Q: The target is a bacterial oxaloacetate decarboxylase, with this sequence: MVKVSDGGDISQLTAATPSSAPVQVAAPAGTGTPVTAPLAGTIWKVIVSEGQTVAAGDVLLILETMKMETEIRAAQAGTVRGIAVKSGDAVAVGDTLLTLA

The starting nanobody, numbered sequentially along its chain, is: QVQLVESGGGLVQAGGSLKVSCAASGRGFRYLYMAWFRQAPGKEREFVSGINYRGDTKYADSVKGRFTISRDNTKNTVSLQMDSLKPEDTAVYYCAAAFGSRIGRVSESYFDYWGQGTQVTVSS

The two are predicted to dock like this:
Amino acid sequence: MVKVSDGGDISQLTAATPSSAPVQVAAPAGTGTPVTAPLAGTIWKVIVSEGQTVAAGDVLLILETMKMETEIRAAQAGTVRGIAVKSGDAVAVGDTLLTLA
Amino acid sequence: QVQLVESGGGLVQAGGSLKVSCAASGRGFRYLYMAWFRQAPGKEREFVSGINYRGDTKYADSVKGRFTISRDNTKNTVSLQMDSLKPEDTAVYYCAAAFGSRIGRVSESYFDYWGQGTQVTVSS
Repeated sequence: MVKVSDGGDISQLTAATPSSAPVQVAAPAGTGTPVTAPLAGTIWKVIVSEGQTVAAGDVLLILETMKMETEIRAAQAGTVRGIAVKSGDAVAVGDTLLTLA
Repeated sequence: QVQLVESGGGLVQAGGSLKVSCAASGRGFRYLYMAWFRQAPGKEREFVSGINYRGDTKYADSVKGRFTISRDNTKNTVSLQMDSLKPEDTAVYYCAAAFGSRIGRVSESYFDYWGQGTQVTVSS
């Protein structure tokens, strides 16, 4: 015997989903300015930690290219969020490294 | 890898001053957060002071106003000037380092590289 409540409960619960809360509401970690890789290379060291406050010009991480180490610096003050890379990761131009909120 | 060597320890009278130094070698010194820890006999090792690559500093409450940490990126050294020394400052002082810039790191588990320590003894 199949109870209607099993199938109906799912439908009724989804109707309570707030329409004013799209995917964008759940992006507190995605809020802010993405910091992207300016060159292809390998992450040598991440200098900042999640939740760290930085000022403009602060070094965030070091990208290693074939020729040299490239400092990735904050363009503006903010709080470090969503660090997406670790030492040894390969990155391409435009890859998001972290977000400044 | 990073290697750390402390120097400058010794015996000093209470109320006196002493400077300890830490020479670092290895790749990436300018991106190291450097710190001093100390361990008195029979006690846990404790954070004393730290300095990041920009020169921002942190001090344990017990040493504020008496100790000054400084950094020389040209010589790859970090120094701790200890003034108004007290017998309770007697300890082995350790230099510690990790790649990073956050100034509020006071846990010894954060640090990857350690020197062998230098003895500071403050006589009463």

A: Every structure and outcome here comes from computational prediction, and none has been measured in an experiment.

Q: The first candidate is Y31F, in the binder's CDR1. What does it do?

A: Tyr31 packs against the target's Trp44, Ile47, Ile62 and Glu71, and hydrogen-bonds to Glu71. With phenylalanine, predicted affinity is far lower, and no reliable pose emerges. Only the hydroxyl is removed, so its bond to Glu71 probably matters greatly.

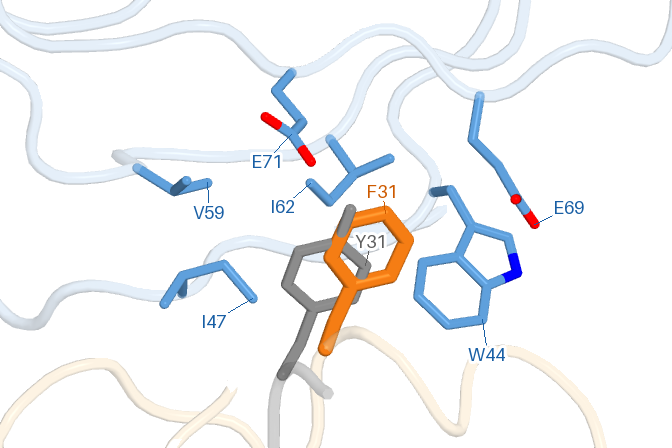
Y31F near Trp44, Ile62 and Glu71, with the old side chain gray, the new one orange and target residues blue. Dashes in these pictures mark polar contacts in a single prediction; the discussion ignores those that don't recur across predictions.

Q: What about G28K, in the same loop?

A: Gly28 only grazes the target's Trp44. The candidate is a much poorer predicted binder, and its placement is uncertain. The loop may need glycine's flexibility or small size.

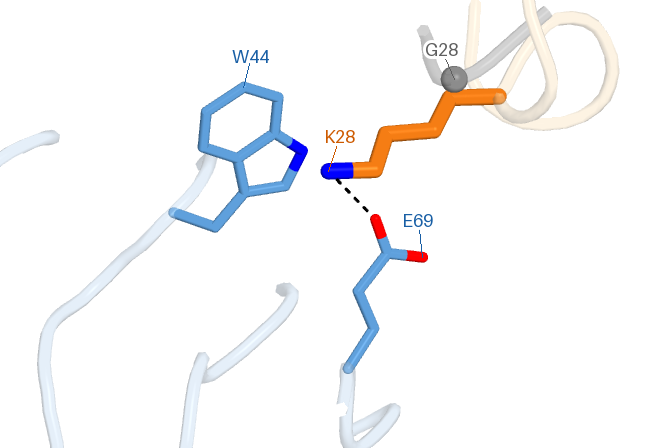
G28K beside the target's Trp44 and Glu69.

Q: And Y31M?

A: This replaces the ring lying against the target's Trp44 and the hydroxyl bonded to Glu71. Predicted affinity falls sharply, with no dependable pose. Methionine is hydrophobic, but presumably cannot substitute for either feature.

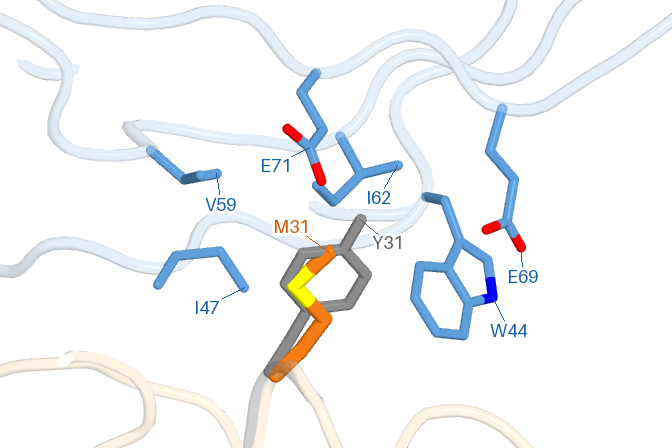
Y31M laid onto the earlier pose, near the target's Trp44, Ile62 and Glu71.

Q: In CDR3, how does F99W fare?

A: Phe99 rests against Trp44 and Lys45, on a target strand. Tryptophan makes a poorer predicted binder, which cannot be placed with confidence. Its double ring may be too bulky here.

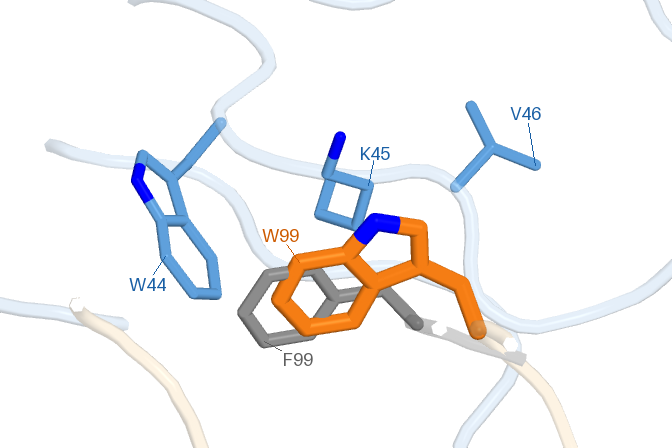
F99W with the target's Trp44, Lys45 and Val46.

Q: And F99Y?

A: It adds a hydroxyl to the ring touching the target's Trp44 and Lys45. Predicted affinity is essentially unchanged. Tyrosine keeps both contacts, and its hydroxyl seems to add nothing. The starting sequence remains the working design.

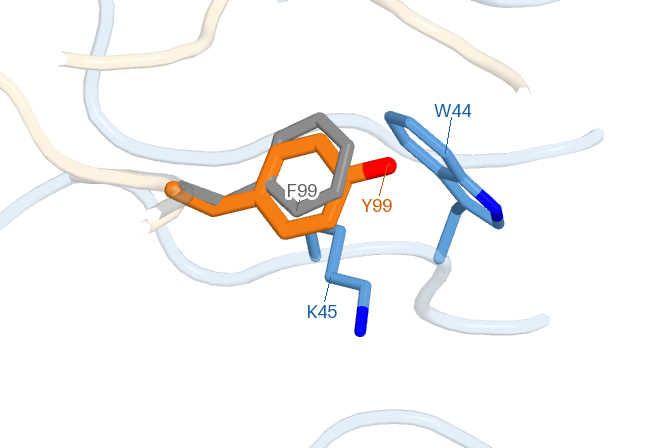
F99Y against the target's Trp44 and Lys45.

Q: What happens with Y53R, in CDR2?

A: Tyr53 packs on Val59, in a target loop, and hydrogen-bonds to its backbone. Arginine gives far lower predicted affinity and no trustworthy pose. A flexible, charged chain probably suits this hydrophobic spot less well than a rigid ring.

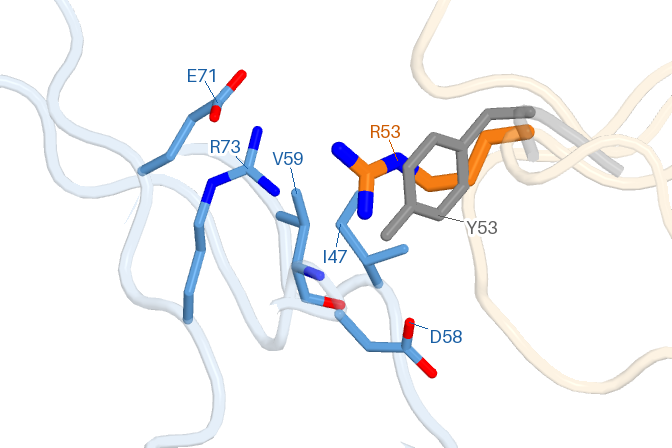
Y53R laid onto the earlier pose, near the target's Asp58, Val59 and Arg73.

Q: What does F99L do?

A: It removes the aromatic ring from the target's Trp44 and Lys45. The result is a much poorer predicted binder, lacking a clear pose. Since tyrosine is tolerated, a flat ring of that size appears to matter more than hydrophobicity alone.

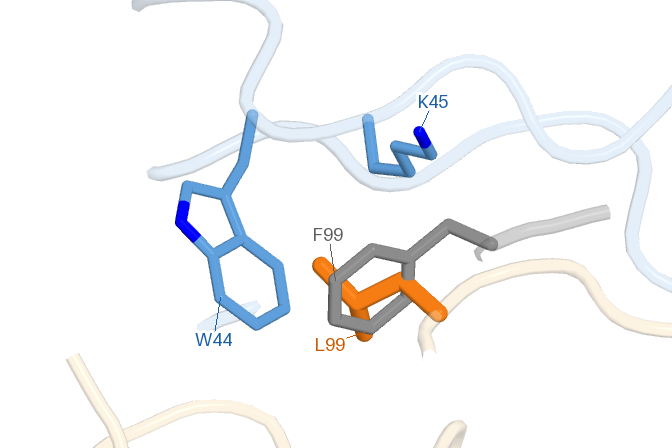
F99L next to the target's Trp44 and Lys45.

Q: How about R54K, in CDR2?

A: Arg54 forms a salt bridge with Asp58, in a target loop. With lysine, predicted affinity is far higher, and this becomes the working design. Lys54 keeps the bridge and also packs against Asp58, while the binder's Tyr53 gains contact with Ile47. The smaller charged group may let CDR2 settle closer.

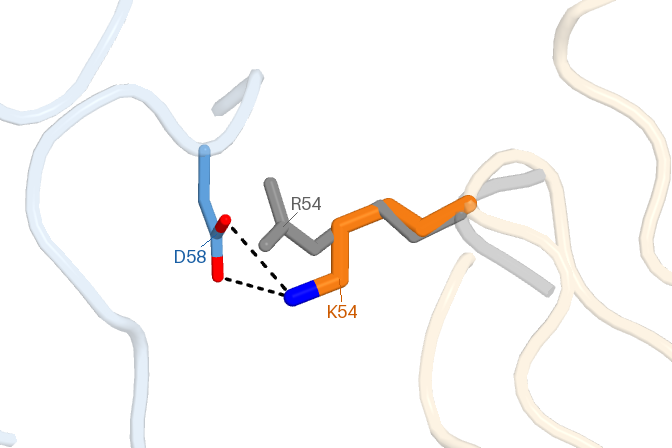
R54K with the target's Asp58.

Q: With Lys54 in place, what does Y53R do?

A: Tyr53 now touches the target's Ile47 as well as Val59, whose backbone it still bonds to. The candidate is a far poorer predicted binder, again without a reliable pose. Arginine apparently cannot replace that packing in either setting.

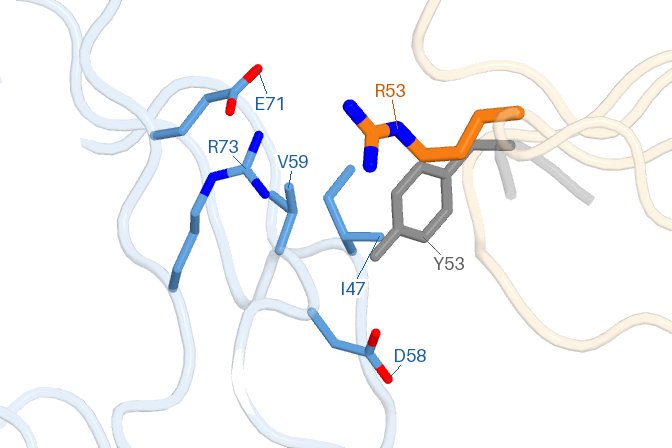
Y53R near the target's Ile47, Val59 and Arg73.

Q: And G100K, in CDR3?

A: Gly100 makes only glancing contact with the target's Ile47. Lysine yields a better predicted binder and joins Lys54 in the working design. It too merely brushes Ile47. The binder's Ser101 gains packing on Ile47, but Tyr31 loses its own, Lys54 keeps only its salt bridge to Asp58, and Arg105 loses a hydrogen bond to the target's Ser49. These shifts do not clearly explain the gain.

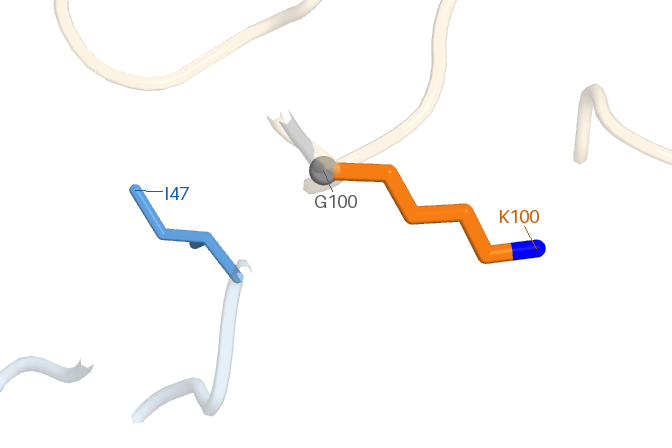
G100K beside the target's Ile47.

Q: What does F99L do next to Lys100?

A: Phe99 still lies against the target's Trp44 and Lys45. Leucine leaves predicted affinity far lower and the pose unresolved. The new neighbor does not seem to relieve the need for a ring.

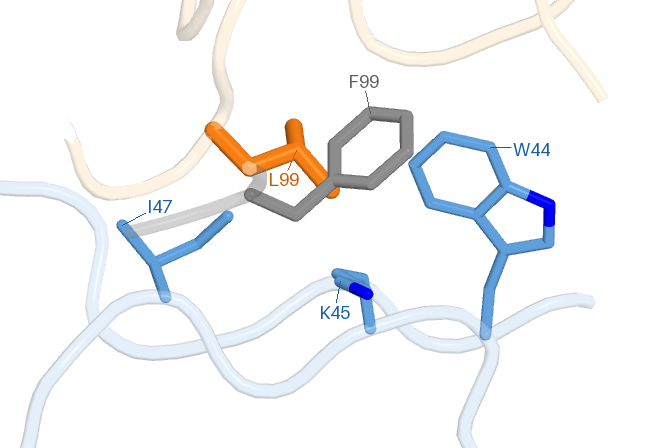
F99L among the target's Trp44, Lys45 and Ile47.

Q: How does G28V turn out?

A: Gly28 is barely in contact with the target's Trp44. Valine makes a much poorer predicted binder. It skims Trp44 and Glu69, and the binder's Lys54 regains packing on Asp58, none of which explains the drop. As with lysine, a side chain may disturb the shape of CDR1.

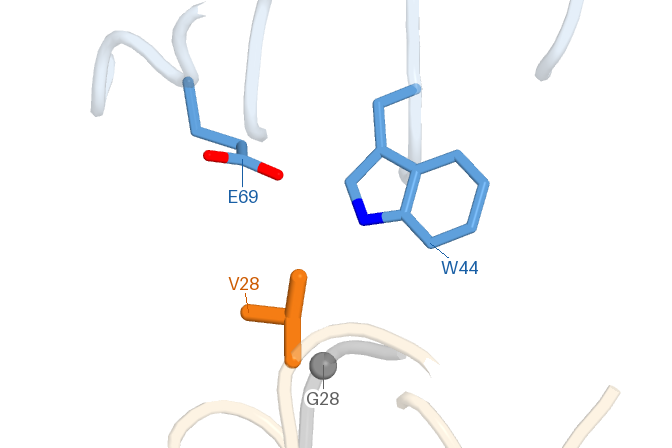
G28V near the target's Trp44 and Glu69.

Q: What about S101L, in CDR3?

A: Ser101 pairs backbone to backbone with the target's Ile47, makes another hydrogen bond to that backbone, packs on Ile47 and bonds to Gln52. Predicted affinity drops steeply with leucine. Those contacts give way to a backbone hydrogen bond with the target's Ser49. The binder's Tyr53 also leaves Ile47, and Arg102 loses Gly51 and Gln52. A larger, nonpolar side chain probably pushes the loop out of position.

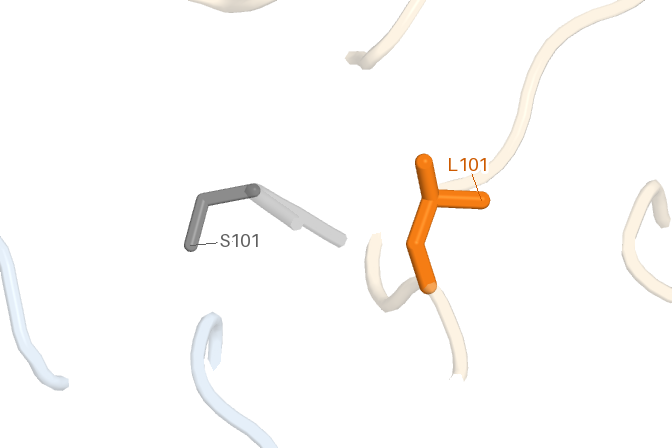
S101L with the old binder laid onto the new pose, and no target residue close enough to draw.

Q: And Y31L?

A: In the working design, Tyr31 packs on the target's Trp44, Ile62 and Glu71, and bonds to Glu71. This is a far poorer predicted binder, with no convincing pose. Leucine likely lacks both the reach and the polar tip required.

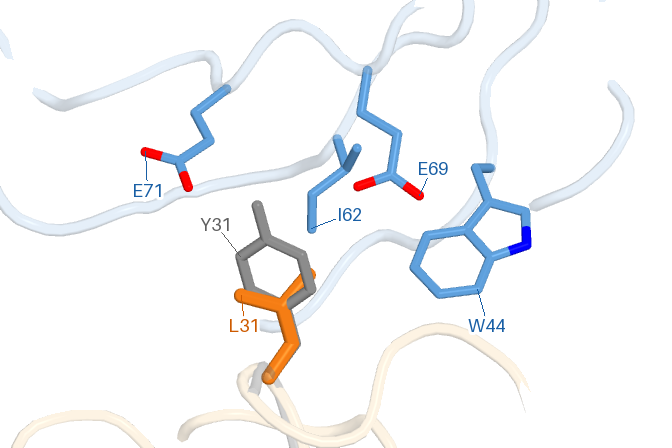
Y31L laid onto the earlier pose, near the target's Trp44, Ile62 and Glu71.

Q: What happens with S101N?

A: It puts an amide in place of the hydroxyl where Ser101 meets the target's Ile47 and Gln52. Predicted affinity is much lower. Asn101 retains the backbone pairing, the packing on Ile47 and a bond to Gln52, but trades the additional bond to Ile47's backbone for one to Val59's. The binder's Lys54 also packs on Asp58 again. With so much preserved, the cause is unclear, though serine's exact fit may be important.

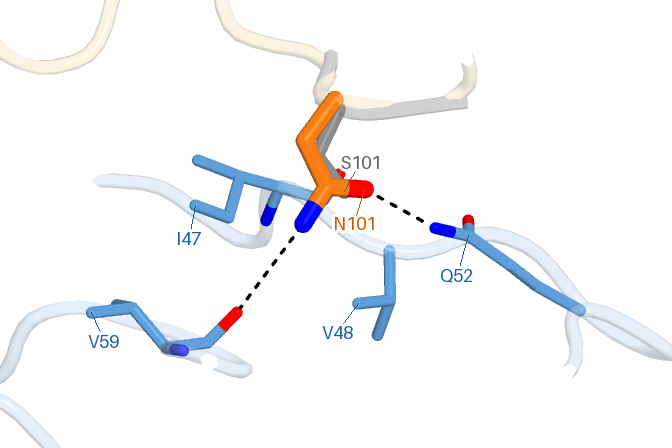
S101N with the target's Ile47, Gln52 and Val59.

Q: And S101R?

A: Serine's hydrogen bonds to the target's Ile47 and Gln52 are again at stake. Arginine makes a far poorer predicted binder, whose position is uncertain. All three replacements are larger than serine, which suggests limited room.

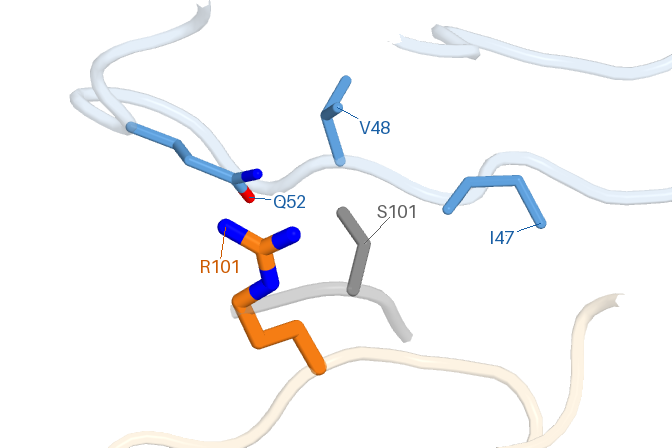
S101R near the target's Ile47, Val48 and Gln52.

Q: What does Y31R do?

A: It puts a positive charge where Tyr31 bonds to the target's Glu71 and packs on Trp44 and Ile62. Predicted affinity is far lower, and no credible pose appears. Arginine could in principle pair with glutamate, but charge seems no substitute for a ring holding a hydroxyl in place.

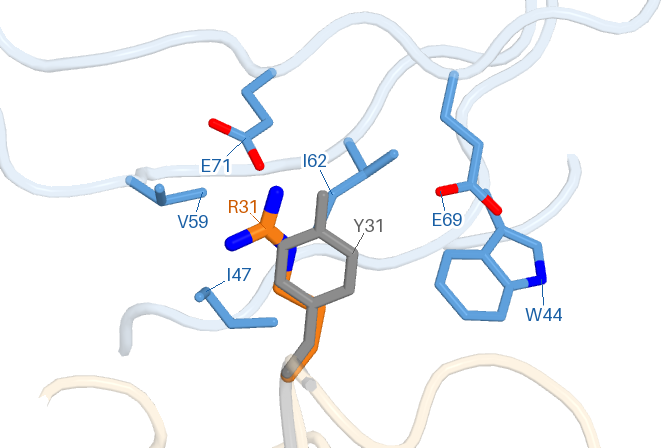
Y31R laid onto the earlier pose, near the target's Trp44, Glu69 and Glu71.

Q: And Y31V?

A: The tyrosine spanning the target's Trp44, Ile62 and Glu71 gives way to a short, branched side chain. The candidate is a much poorer predicted binder, with no settled pose. Valine probably leaves a gap, and its side chain cannot hydrogen-bond to Glu71.

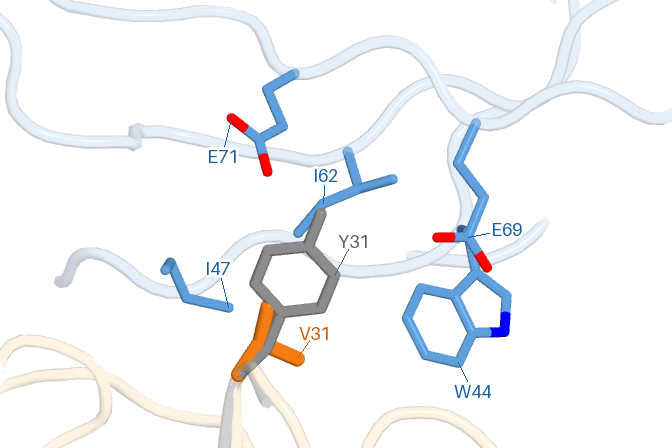
Y31V laid onto the earlier pose, near the target's Trp44, Ile62 and Glu71.

Q: Which design comes out best overall?

A: The one carrying R54K and G100K. It is a far better predicted binder than the start, with a confidently modelled interface. Its sequence is: QVQLVESGGGLVQAGGSLKVSCAASGRGFRYLYMAWFRQAPGKEREFVSGINYKGDTKYADSVKGRFTISRDNTKNTVSLQMDSLKPEDTAVYYCAAAFKSRIGRVSESYFDYWGQGTQVTVSS

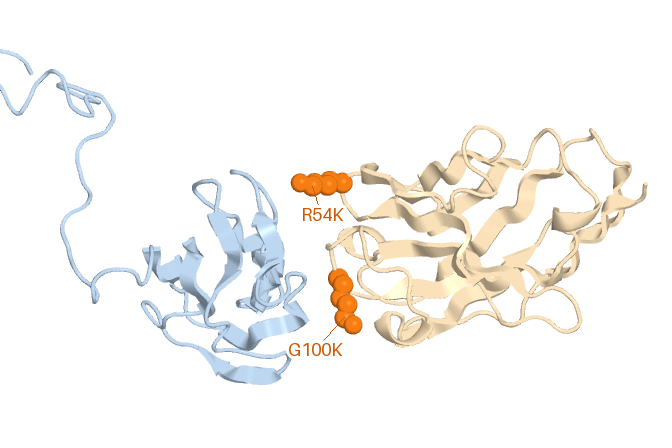
The final complex, target pale blue and binder pale orange, with the side chains that differ from the start as orange spheres.

Q: What does this target want from a binder?

A: The predictions favor aromatic rings around the target's Trp44: tyrosine at binder position 31, whose hydroxyl can reach Glu71, and phenylalanine or tyrosine at 99. In CDR2, they favor Tyr53 against the target's Ile47 and Val59, and lysine over arginine at 54, opposite Asp58. In CDR3, they favor a small serine at 101, bonding to Ile47's backbone and Gln52, and lysine over glycine at 100, for unclear reasons.

The binder's Arg27 packs on Trp44 and forms salt bridges with Glu64 and Glu69, while Arg102 contacts Gly51 and Gln52. Neither is varied, so their importance is untested.

The predictions argue against replacing Tyr31, even with phenylalanine, and against leucine or tryptophan at 99, arginine at 53 and larger residues at 101. They also favor keeping Gly28, although it hardly touches the target.